Client: The target is a NUDIX hydrolase from Alphaproteobacteria.

Target sequence: MLNFSRIRQSGILPFRVQDGELWVLLVTSLETQRWIVPKGRLEPGLTARESAEYEAFEEAGVAGRLETASIGSYRYKKRPEKGGAWCLVRVFPMGVEREFDEYPHAGLRTRKWMPIAEAAKTVDDAELGELILKFGESRGESI

Starting nanobody: DVQLQASGGGSVQAGGSLRLSCVASQNLSGPFAGGWYRQVPGSQRERVALIIGDDTYYAGSVEGRFTISRDNAKNSIYLQMNNLKPEDSAVYYCRAHFRGHYWGQGTQVTVSS

Modelled complex:
Amino acid sequence: MLNFSRIRQSGILPFRVQDGELWVLLVTSLETQRWIVPKGRLEPGLTARESAEYEAFEEAGVAGRLETASIGSYRYKKRPEKGGAWCLVRVFPMGVEREFDEYPHAGLRTRKWMPIAEAAKTVDDAELGELILKFGESRGESI
Amino acid sequence: DVQLQASGGGSVQAGGSLRLSCVASQNLSGPFAGGWYRQVPGSQRERVALIIGDDTYYAGSVEGRFTISRDNAKNSIYLQMNNLKPEDSAVYYCRAHFRGHYWGQGTQVTVSS
């Protein structure tokens, strides 16, 4: 019965190349201020990729070229007061073409661009950190 | 509670044009994302065009032929479809994300060879 209780989510790893270096955008969670990627539950009527695209705007105020292929998934456990369920987050990279100053979660979350190595160390979920490093390697970054 | 009403579908010969409209029951000003999607029976719904803020994005199959726009004064989102092809035939749905996720009713587009 493995994975029956997991909540399925999708998320975005926003990225850009700055001065020849790969950077990714992280945001803080609403209540615990943990560093995460924009993510949410799958929206009925949308694919995982399409759901994640809306989360990128809602939570991080970014839009751009969303890649067709996922870079993988990571797991995390919700806090006990949120039910403690395991979540499985499928992550899609987005080449960011626009950052908005006004977006639904502006002022509610901090967003920050980081180089790959810094981002991987900064996220609280170890599997997310590993996914960020693998993304960097796939794009030619040294670990 | 936002309700979306889609209209403007119909039948047209290949090479023709149609303009779809989607009217929201509430003001769409402020942070906004929305789009047009299409579905052929038995297939997944696919994104055709997306508007986020003042930026637009298109599926490769429609880029250069379709234009999404919005009119805040009329609480409306539009899809101008030019140079229509038989493979554009589908039910078209509008969607808005504004303090929630809302879908319009579908409007049928049929393109004859």
């Amino acid at each position: 019965m493995l994975n029956f209780s997991r909540i399925r989510q999708s998320g975005i790893l926003p990225f850009r190349v700055q001065d020849g270096e790969l950077w990714v955008l992280l945001v803080t969670s609403l209540e615990t201020q943990r560093w995460i990627v924009p993510k949410g539950r799958l929206e009925p009527g949308l694919t995982a990729r399409e759901s994640a695209e809306y989360e990128a705007f809602e939570e991080a105020g970014v839009a751009g070229r969303l890649e067709t292929a996922s870079i993988g998934s990571y797991r995390y456990k919700k806090r006990p007061e949120k039910g403690g369920a395991w979540c499985l987050v499928r992550v899609f990279p987005m080449g960011v073409e626009r950052e908005f100053d006004e977006y639904p979660h502006a002022g509610l979350r901090t967003r920050k661009w980081m180089p790959i190595a810094e981002a991987a160390k900064t996220v609280d979920d170890a599997e997310l950190g590993e996914l960020i490093l693998k993304f960097g390697e796939s794009r030619g970054e040294s670990i | 509670d936002v309700q979306l009403q889609a209209s403007g579908g119909g039948s047209v010969q290949a090479g023709g044009s149609l303009r779809l409209s989607c009217v929201a029951s509430q003001n769409l000003s402020g942070p906004f994302a929305g789009g047009w999607y299409r579905q052929v029976p038995g297939s997944q719904r696919e994104r055709v065009a997306l508007i986020i803020g003042d930026d637009t994005y298109y599926a490769g199959s429609v880029e250069g032929r379709f234009t999404i726009s919005r009119d805040n004064a009329k609480n409306s989102i539009y899809l101008q479809m030019n140079n229509l092809k038989p493979e554009d035939s589908a039910v078209y749905y509008c969607r808005a994300h504004f303090r929630g996720h809302y879908w319009g009713q579908g409007t049928q587009v049929t393109v004859s060879s």

Consultant: Every structure and change in binding I describe is a prediction, not a measurement.

Client: Numbering each chain sequentially, the first round changes the binder's alanine 33 to proline in CDR1 and phenylalanine 98 to tyrosine in CDR3. What happens?

Consultant: Predicted affinity falls. Ala33 rests against the target's Tyr54 and Phe57, while Phe98 has no lasting contact. The variant cannot be placed reliably on the target, so its new contacts are unknown.

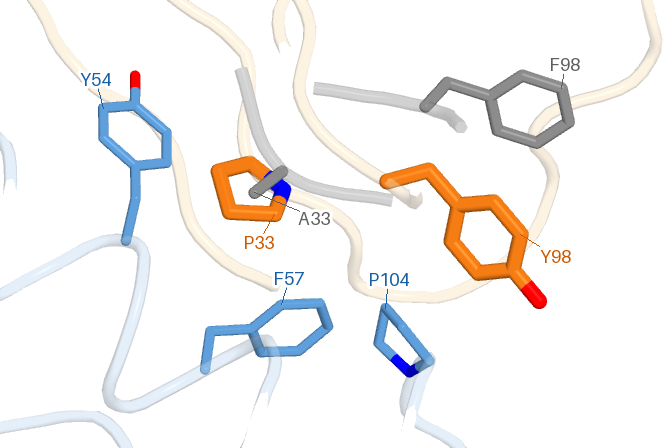
Alanine 33 to proline and phenylalanine 98 to tyrosine, with old side chains gray, new ones orange, and target Tyr54, Phe57 and Pro104 blue. In every panel, a dashed line is a polar contact in that particular model; the text goes by what most predictions agree on, which may be fewer bonds.

Client: And alanine 33 to proline alone?

Consultant: That is predicted to destabilize the complex greatly. Again no dependable binding geometry emerges. Proline restricts the backbone and removes an amide hydrogen, which may disturb the fit against the target's aromatic rings.

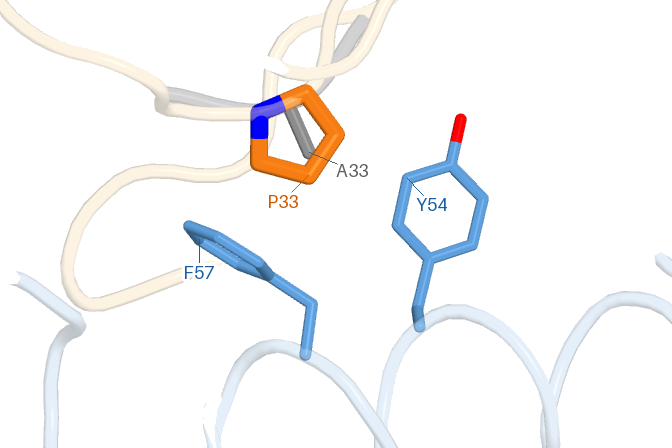
Alanine 33 to proline, with target Tyr54 and Phe57.

Client: What about proline 31 to asparagine in CDR1, with arginine 99 to glycine in CDR3?

Consultant: The pair is expected to hurt. Pro31 lies against the target's Glu102, Tyr103 and Pro104 loop, whereas Arg99 has no regular partner. Both substitutions could loosen the binder's loops, but the variant's placement is uncertain and neither can be singled out.

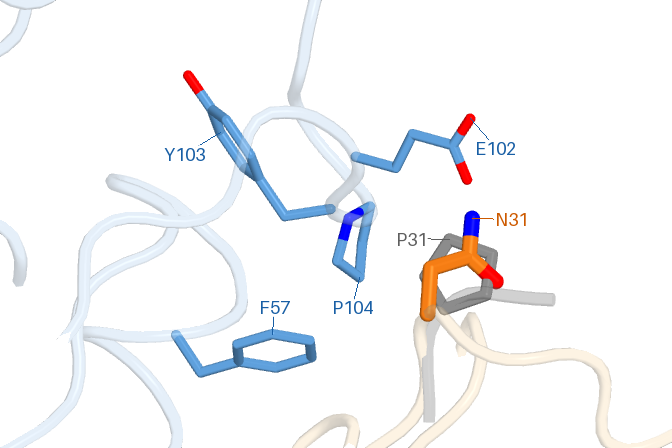
Proline 31 to asparagine, with target Phe57, Glu102, Tyr103 and Pro104.

Client: Next is aspartate 54 to tyrosine, in CDR2.

Consultant: Predicted affinity drops. The binder's Asp54 forms a salt bridge with target Arg98. The tyrosine's position is unclear, but a neutral ring cannot keep that charge pairing, which may explain the loss.

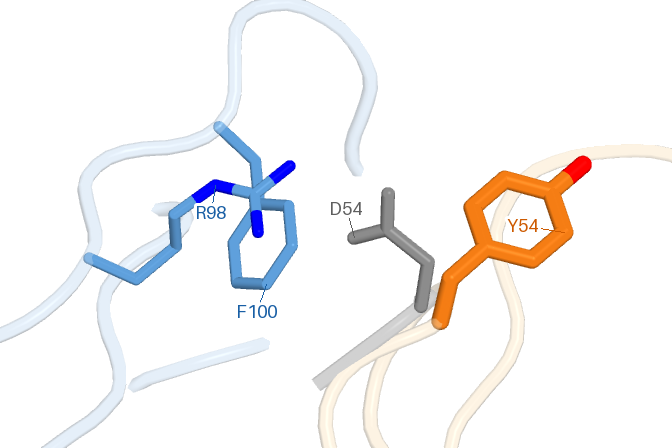
Aspartate 54 to tyrosine, with target Arg98 and Phe100.

Client: How does tyrosine 57 to lysine fare, also in CDR2?

Consultant: Predicted affinity rises sharply, and this becomes the parent sequence. The tyrosine only grazes target Ala63, while the lysine makes a salt bridge with target Glu53 and a hydrogen bond to the backbone of target Gly64. A long, positive side chain seems to suit this spot between an acidic helix and a strand, even though binder Arg95 loses its hydrogen bond to target Tyr54.

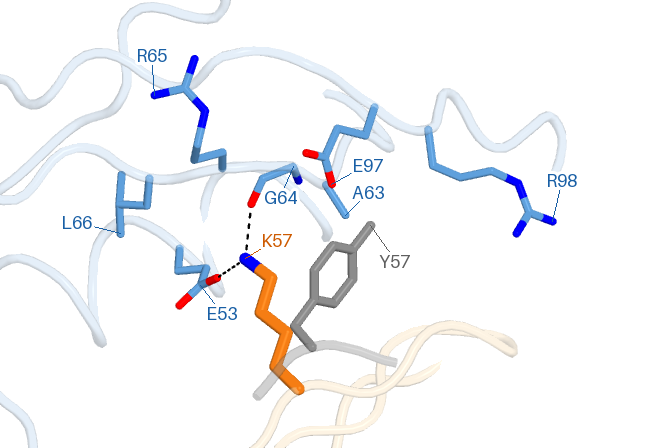
Tyrosine 57 to lysine, with target residues including Glu53, Ala63 and Gly64.

Client: With Lys57 in place, what does alanine 33 to proline do?

Consultant: It is expected to hurt here too. Proline keeps alanine's contacts with target Tyr54 and Phe57, and binder His101 gains one with Tyr54, but binder Pro31 slips off target Tyr103. That would fit a distortion of CDR1.

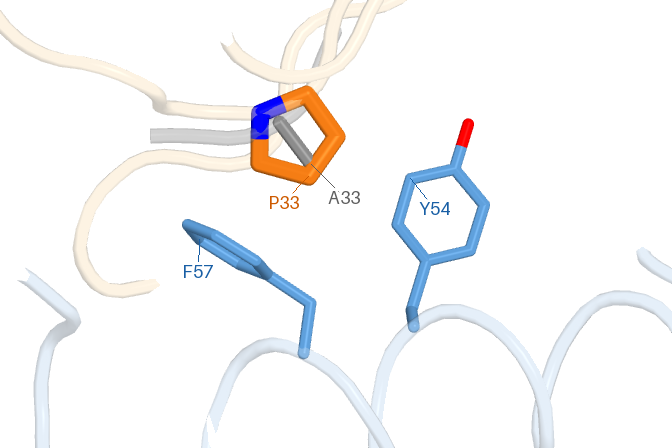
Alanine 33 to proline, shown with the target's Tyr54 and Phe57.

Client: The next round takes leucine 50 to proline, in CDR2.

Consultant: Predicted affinity falls steeply. Leu50 sits against target Glu53 and Tyr54, whereas proline hardly reaches Tyr54. Binder Ile52 shifts from target Phe100 to Glu53, binder Asp55 loses packing against target Arg98, and Lys57 loses its salt bridge. The disturbance appears to spread along CDR2.

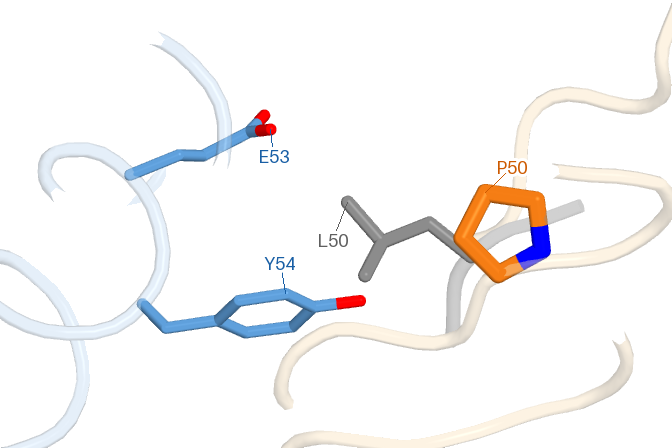
Leucine 50 to proline, with target Glu53 and Tyr54.

Client: And leucine 50 to isoleucine?

Consultant: Predicted affinity is essentially unchanged, so the parent sequence keeps leucine. Isoleucine only brushes target Glu53 and Tyr54, and binder Ile52 makes the same shift, but the Lys57 salt bridge survives. This suggests that proline's cost comes more from its backbone or the lost bridge than from looser packing.

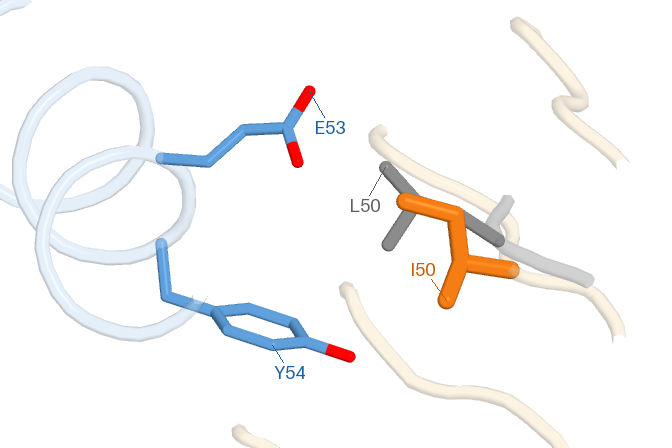
Leucine 50 to isoleucine, with target Glu53 and Tyr54.

Client: What of phenylalanine 32 to glutamate with glycine 35 to leucine, both in CDR1?

Consultant: Together they are predicted to destabilize the complex severely. Phe32 lightly touches target Phe57, as Gly35 does target Tyr54, and the variant has no trustworthy pose. Negative charge near an acidic surface could be responsible, as could bulk where there was no side chain.

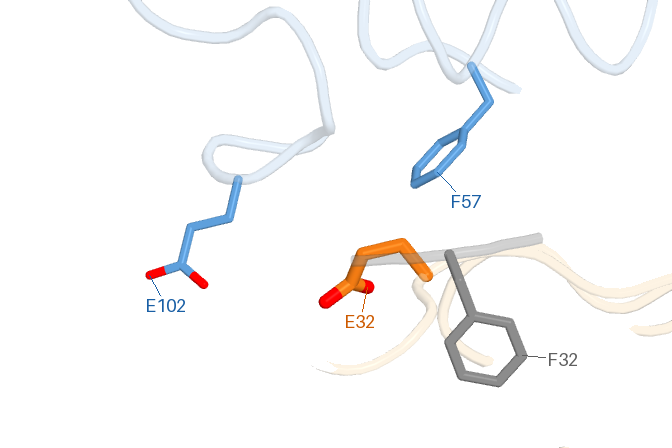
Phenylalanine 32 to glutamate, with target Phe57 and Glu102.

Client: Then glycine 34 to leucine, between those positions?

Consultant: Predicted affinity falls. Gly34 just reaches target Tyr54, while leucine makes no consistent contact. Binder Arg95 and Arg99 gain hydrogen bonds, but binder Asp55 and Trp103 lose packing against target Arg98 and Gly45, respectively. The added bulk probably acts indirectly, through the binder's own shape.

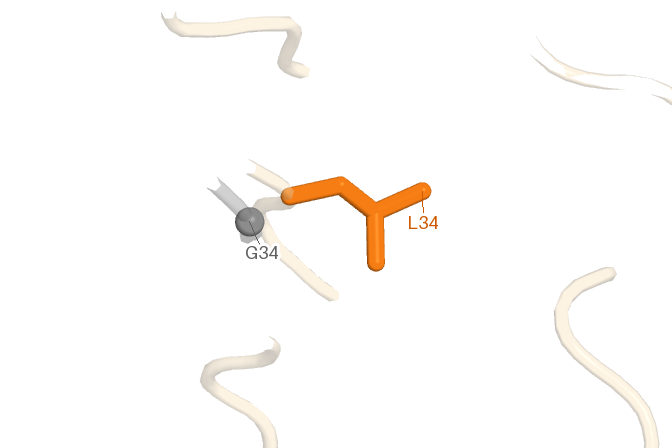
Glycine 34 to leucine, with no target residue near enough to draw.

Client: What does histidine 97 to glutamine do in CDR3?

Consultant: It is expected to help, and joins Lys57 in the parent sequence. Like histidine, glutamine leans on target Tyr54 and hydrogen-bonds to target Glu58, but it also bonds to the Tyr54 backbone. Binder Arg95 gains a salt bridge with target Glu43, while binder His101 leaves Glu43 to bond with Glu58. The flexible amide may allow a better polar network along this helix.

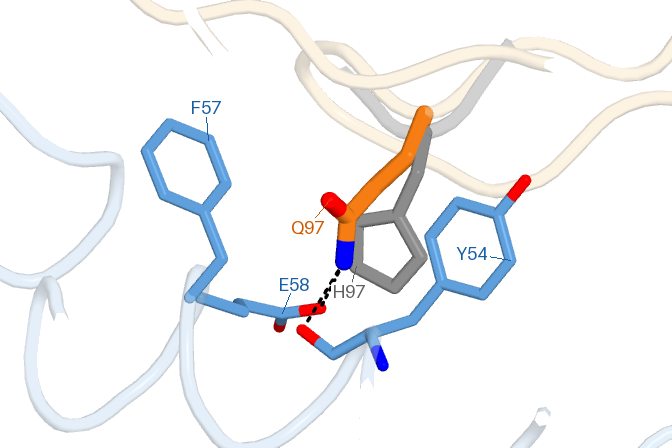
Histidine 97 to glutamine, with target Tyr54, Phe57 and Glu58.

Client: Now isoleucine 52 to methionine in CDR2, with glutamine 97 to arginine.

Consultant: This combination lowers predicted affinity. Arg97 replaces glutamine's hydrogen bonds with salt bridges to target Glu43, Glu55 and Glu58. Met52 stays on target Phe57 but trades Ala63 and Phe100 for Glu53 and Tyr54, and binder Asp55 loses its salt bridge to target Arg98. Losses around CDR2 may outweigh the new charge pairs, though the two substitutions cannot be separated.

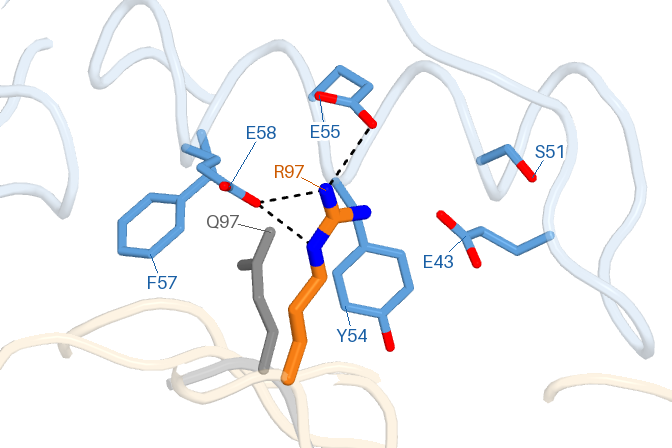
Glutamine 97 to arginine, with target residues including Glu43, Tyr54, Glu55 and Glu58.

Client: How about proline 31 to threonine, with aspartate 55 to tyrosine in CDR2?

Consultant: Predicted affinity holds about level, and neither is carried forward. Thr31 keeps target Pro104 but lets go of Phe57, Glu102 and Tyr103. Tyr55 gives up the salt bridge to target Arg98, instead lying against the target's Ala63, Glu97 and Arg98 and hydrogen-bonding to its Glu97 and Gly64 backbone. Gains and losses may cancel.

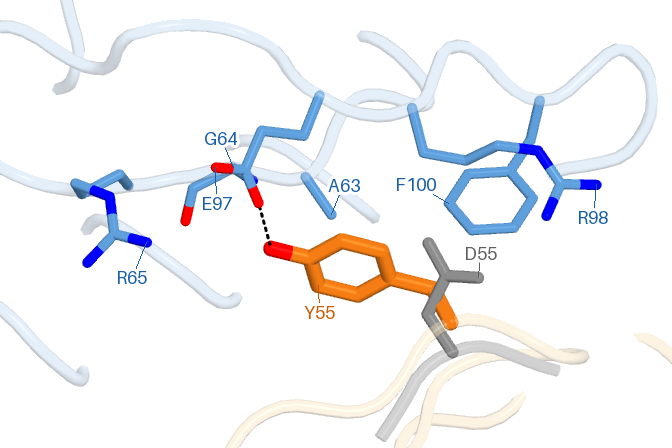
Aspartate 55 to tyrosine, with target residues including Ala63, Gly64, Glu97 and Arg98.

Client: And glutamine 97 to tryptophan?

Consultant: That is expected to hurt badly. The ring presses against target Tyr54, Glu58 and Pro104, but glutamine's hydrogen bonds disappear, as does the bond from binder His101 to Glu58. Extra surface apparently cannot replace polar contacts here.

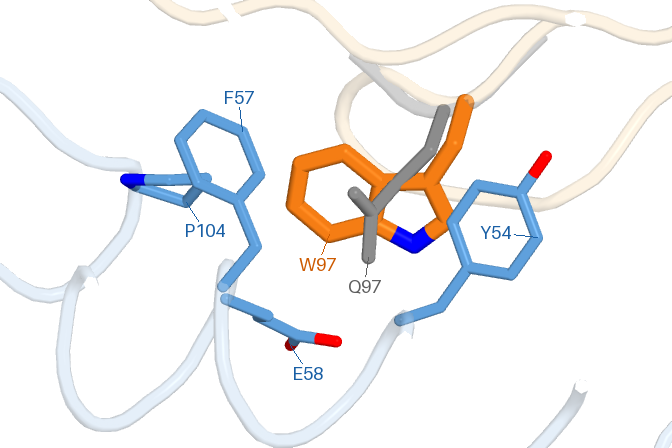
Glutamine 97 to tryptophan, with target Tyr54, Phe57, Glu58 and Pro104.

Client: What follows from arginine 95 to glutamine, in CDR3?

Consultant: Predicted affinity falls. Arg95 forms a salt bridge with target Glu43 and lies along target Leu46 and Tyr54. The shorter glutamine touches and hydrogen-bonds to Tyr54 but loses both Glu43 and Leu46. Either loss could matter.

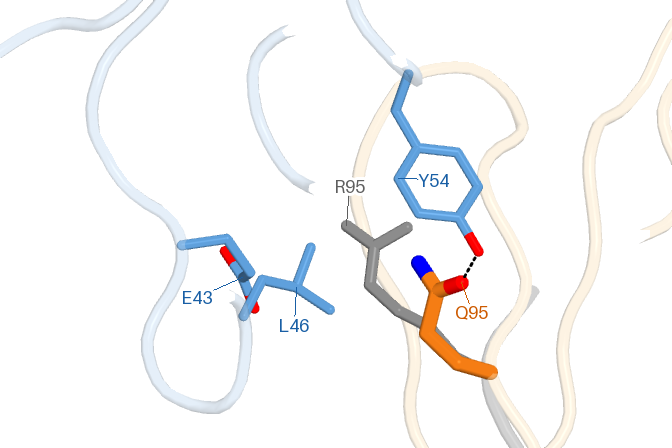
Arginine 95 to glutamine, with target Glu43, Leu46 and Tyr54.

Client: And arginine 95 to tyrosine, with phenylalanine 98 to tyrosine?

Consultant: They are predicted to stabilize the complex, and both enter the parent sequence. Tyr95 also gives up the salt bridge but covers target Leu46 and Tyr54, hinting that packing matters more than charge there. Tyr98 reaches target Pro104, where phenylalanine had no stable contact, and binder Pro31 leaves it. Binder Arg99 gains hydrogen bonds with target Glu58 and Pro104, while Gln97 switches its hydrogen bonding to target Glu55. Neither substitution can take the credit alone.

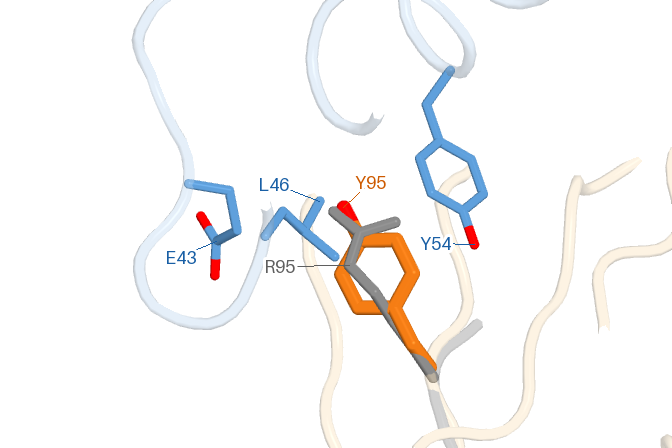
Arginine 95 to tyrosine, with target Glu43, Leu46 and Tyr54.

Client: Which design comes out best overall?

Consultant: The one combining Lys57, Tyr95, Gln97 and Tyr98, whose predicted affinity is far above that of the starting nanobody. Its interface is modelled with confidence.

Final sequence: DVQLQASGGGSVQAGGSLRLSCVASQNLSGPFAGGWYRQVPGSQRERVALIIGDDTKYAGSVEGRFTISRDNAKNSIYLQMNNLKPEDSAVYYCYAQYRGHYWGQGTQVTVSS

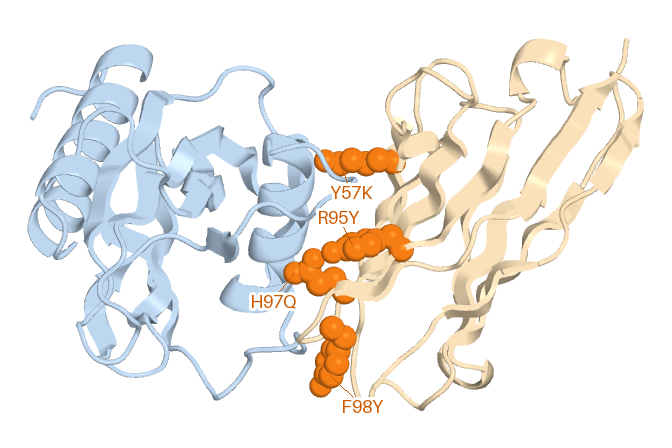
The whole final complex, with the target pale blue, the binder pale orange and side chains that differ from the start as orange spheres.

Client: So what does this target want from a binder?

Consultant: The predictions favor covering the target's Leu46, Tyr54 and Phe57 with nonpolar surface. On the binder, that means a small Ala33, an aliphatic leucine or isoleucine at 50, Ile52, and aromatic rings at Tyr37, Tyr95 and Trp103. Binder Pro31 and Tyr98 meet the target loop from Glu102 to Pro104.

Around that patch, they favor matched charges and hydrogen bonds. The clearest predicted gain is binder Lys57, which joins Arg47 in pairing with target Glu53. The binder's aspartates at 54 and 55 suit target Arg98, although tyrosine at 55 is tolerated alongside Thr31. At binder position 97, a slim, hydrogen-bonding glutamine does best among those tried.

They argue against proline at binder positions 33 and 50, tyrosine at 54, tryptophan at 97, the shorter glutamine at 95, and bulk at Gly34 and possibly Gly35. New contacts appear to help only when they outweigh what they disturb elsewhere.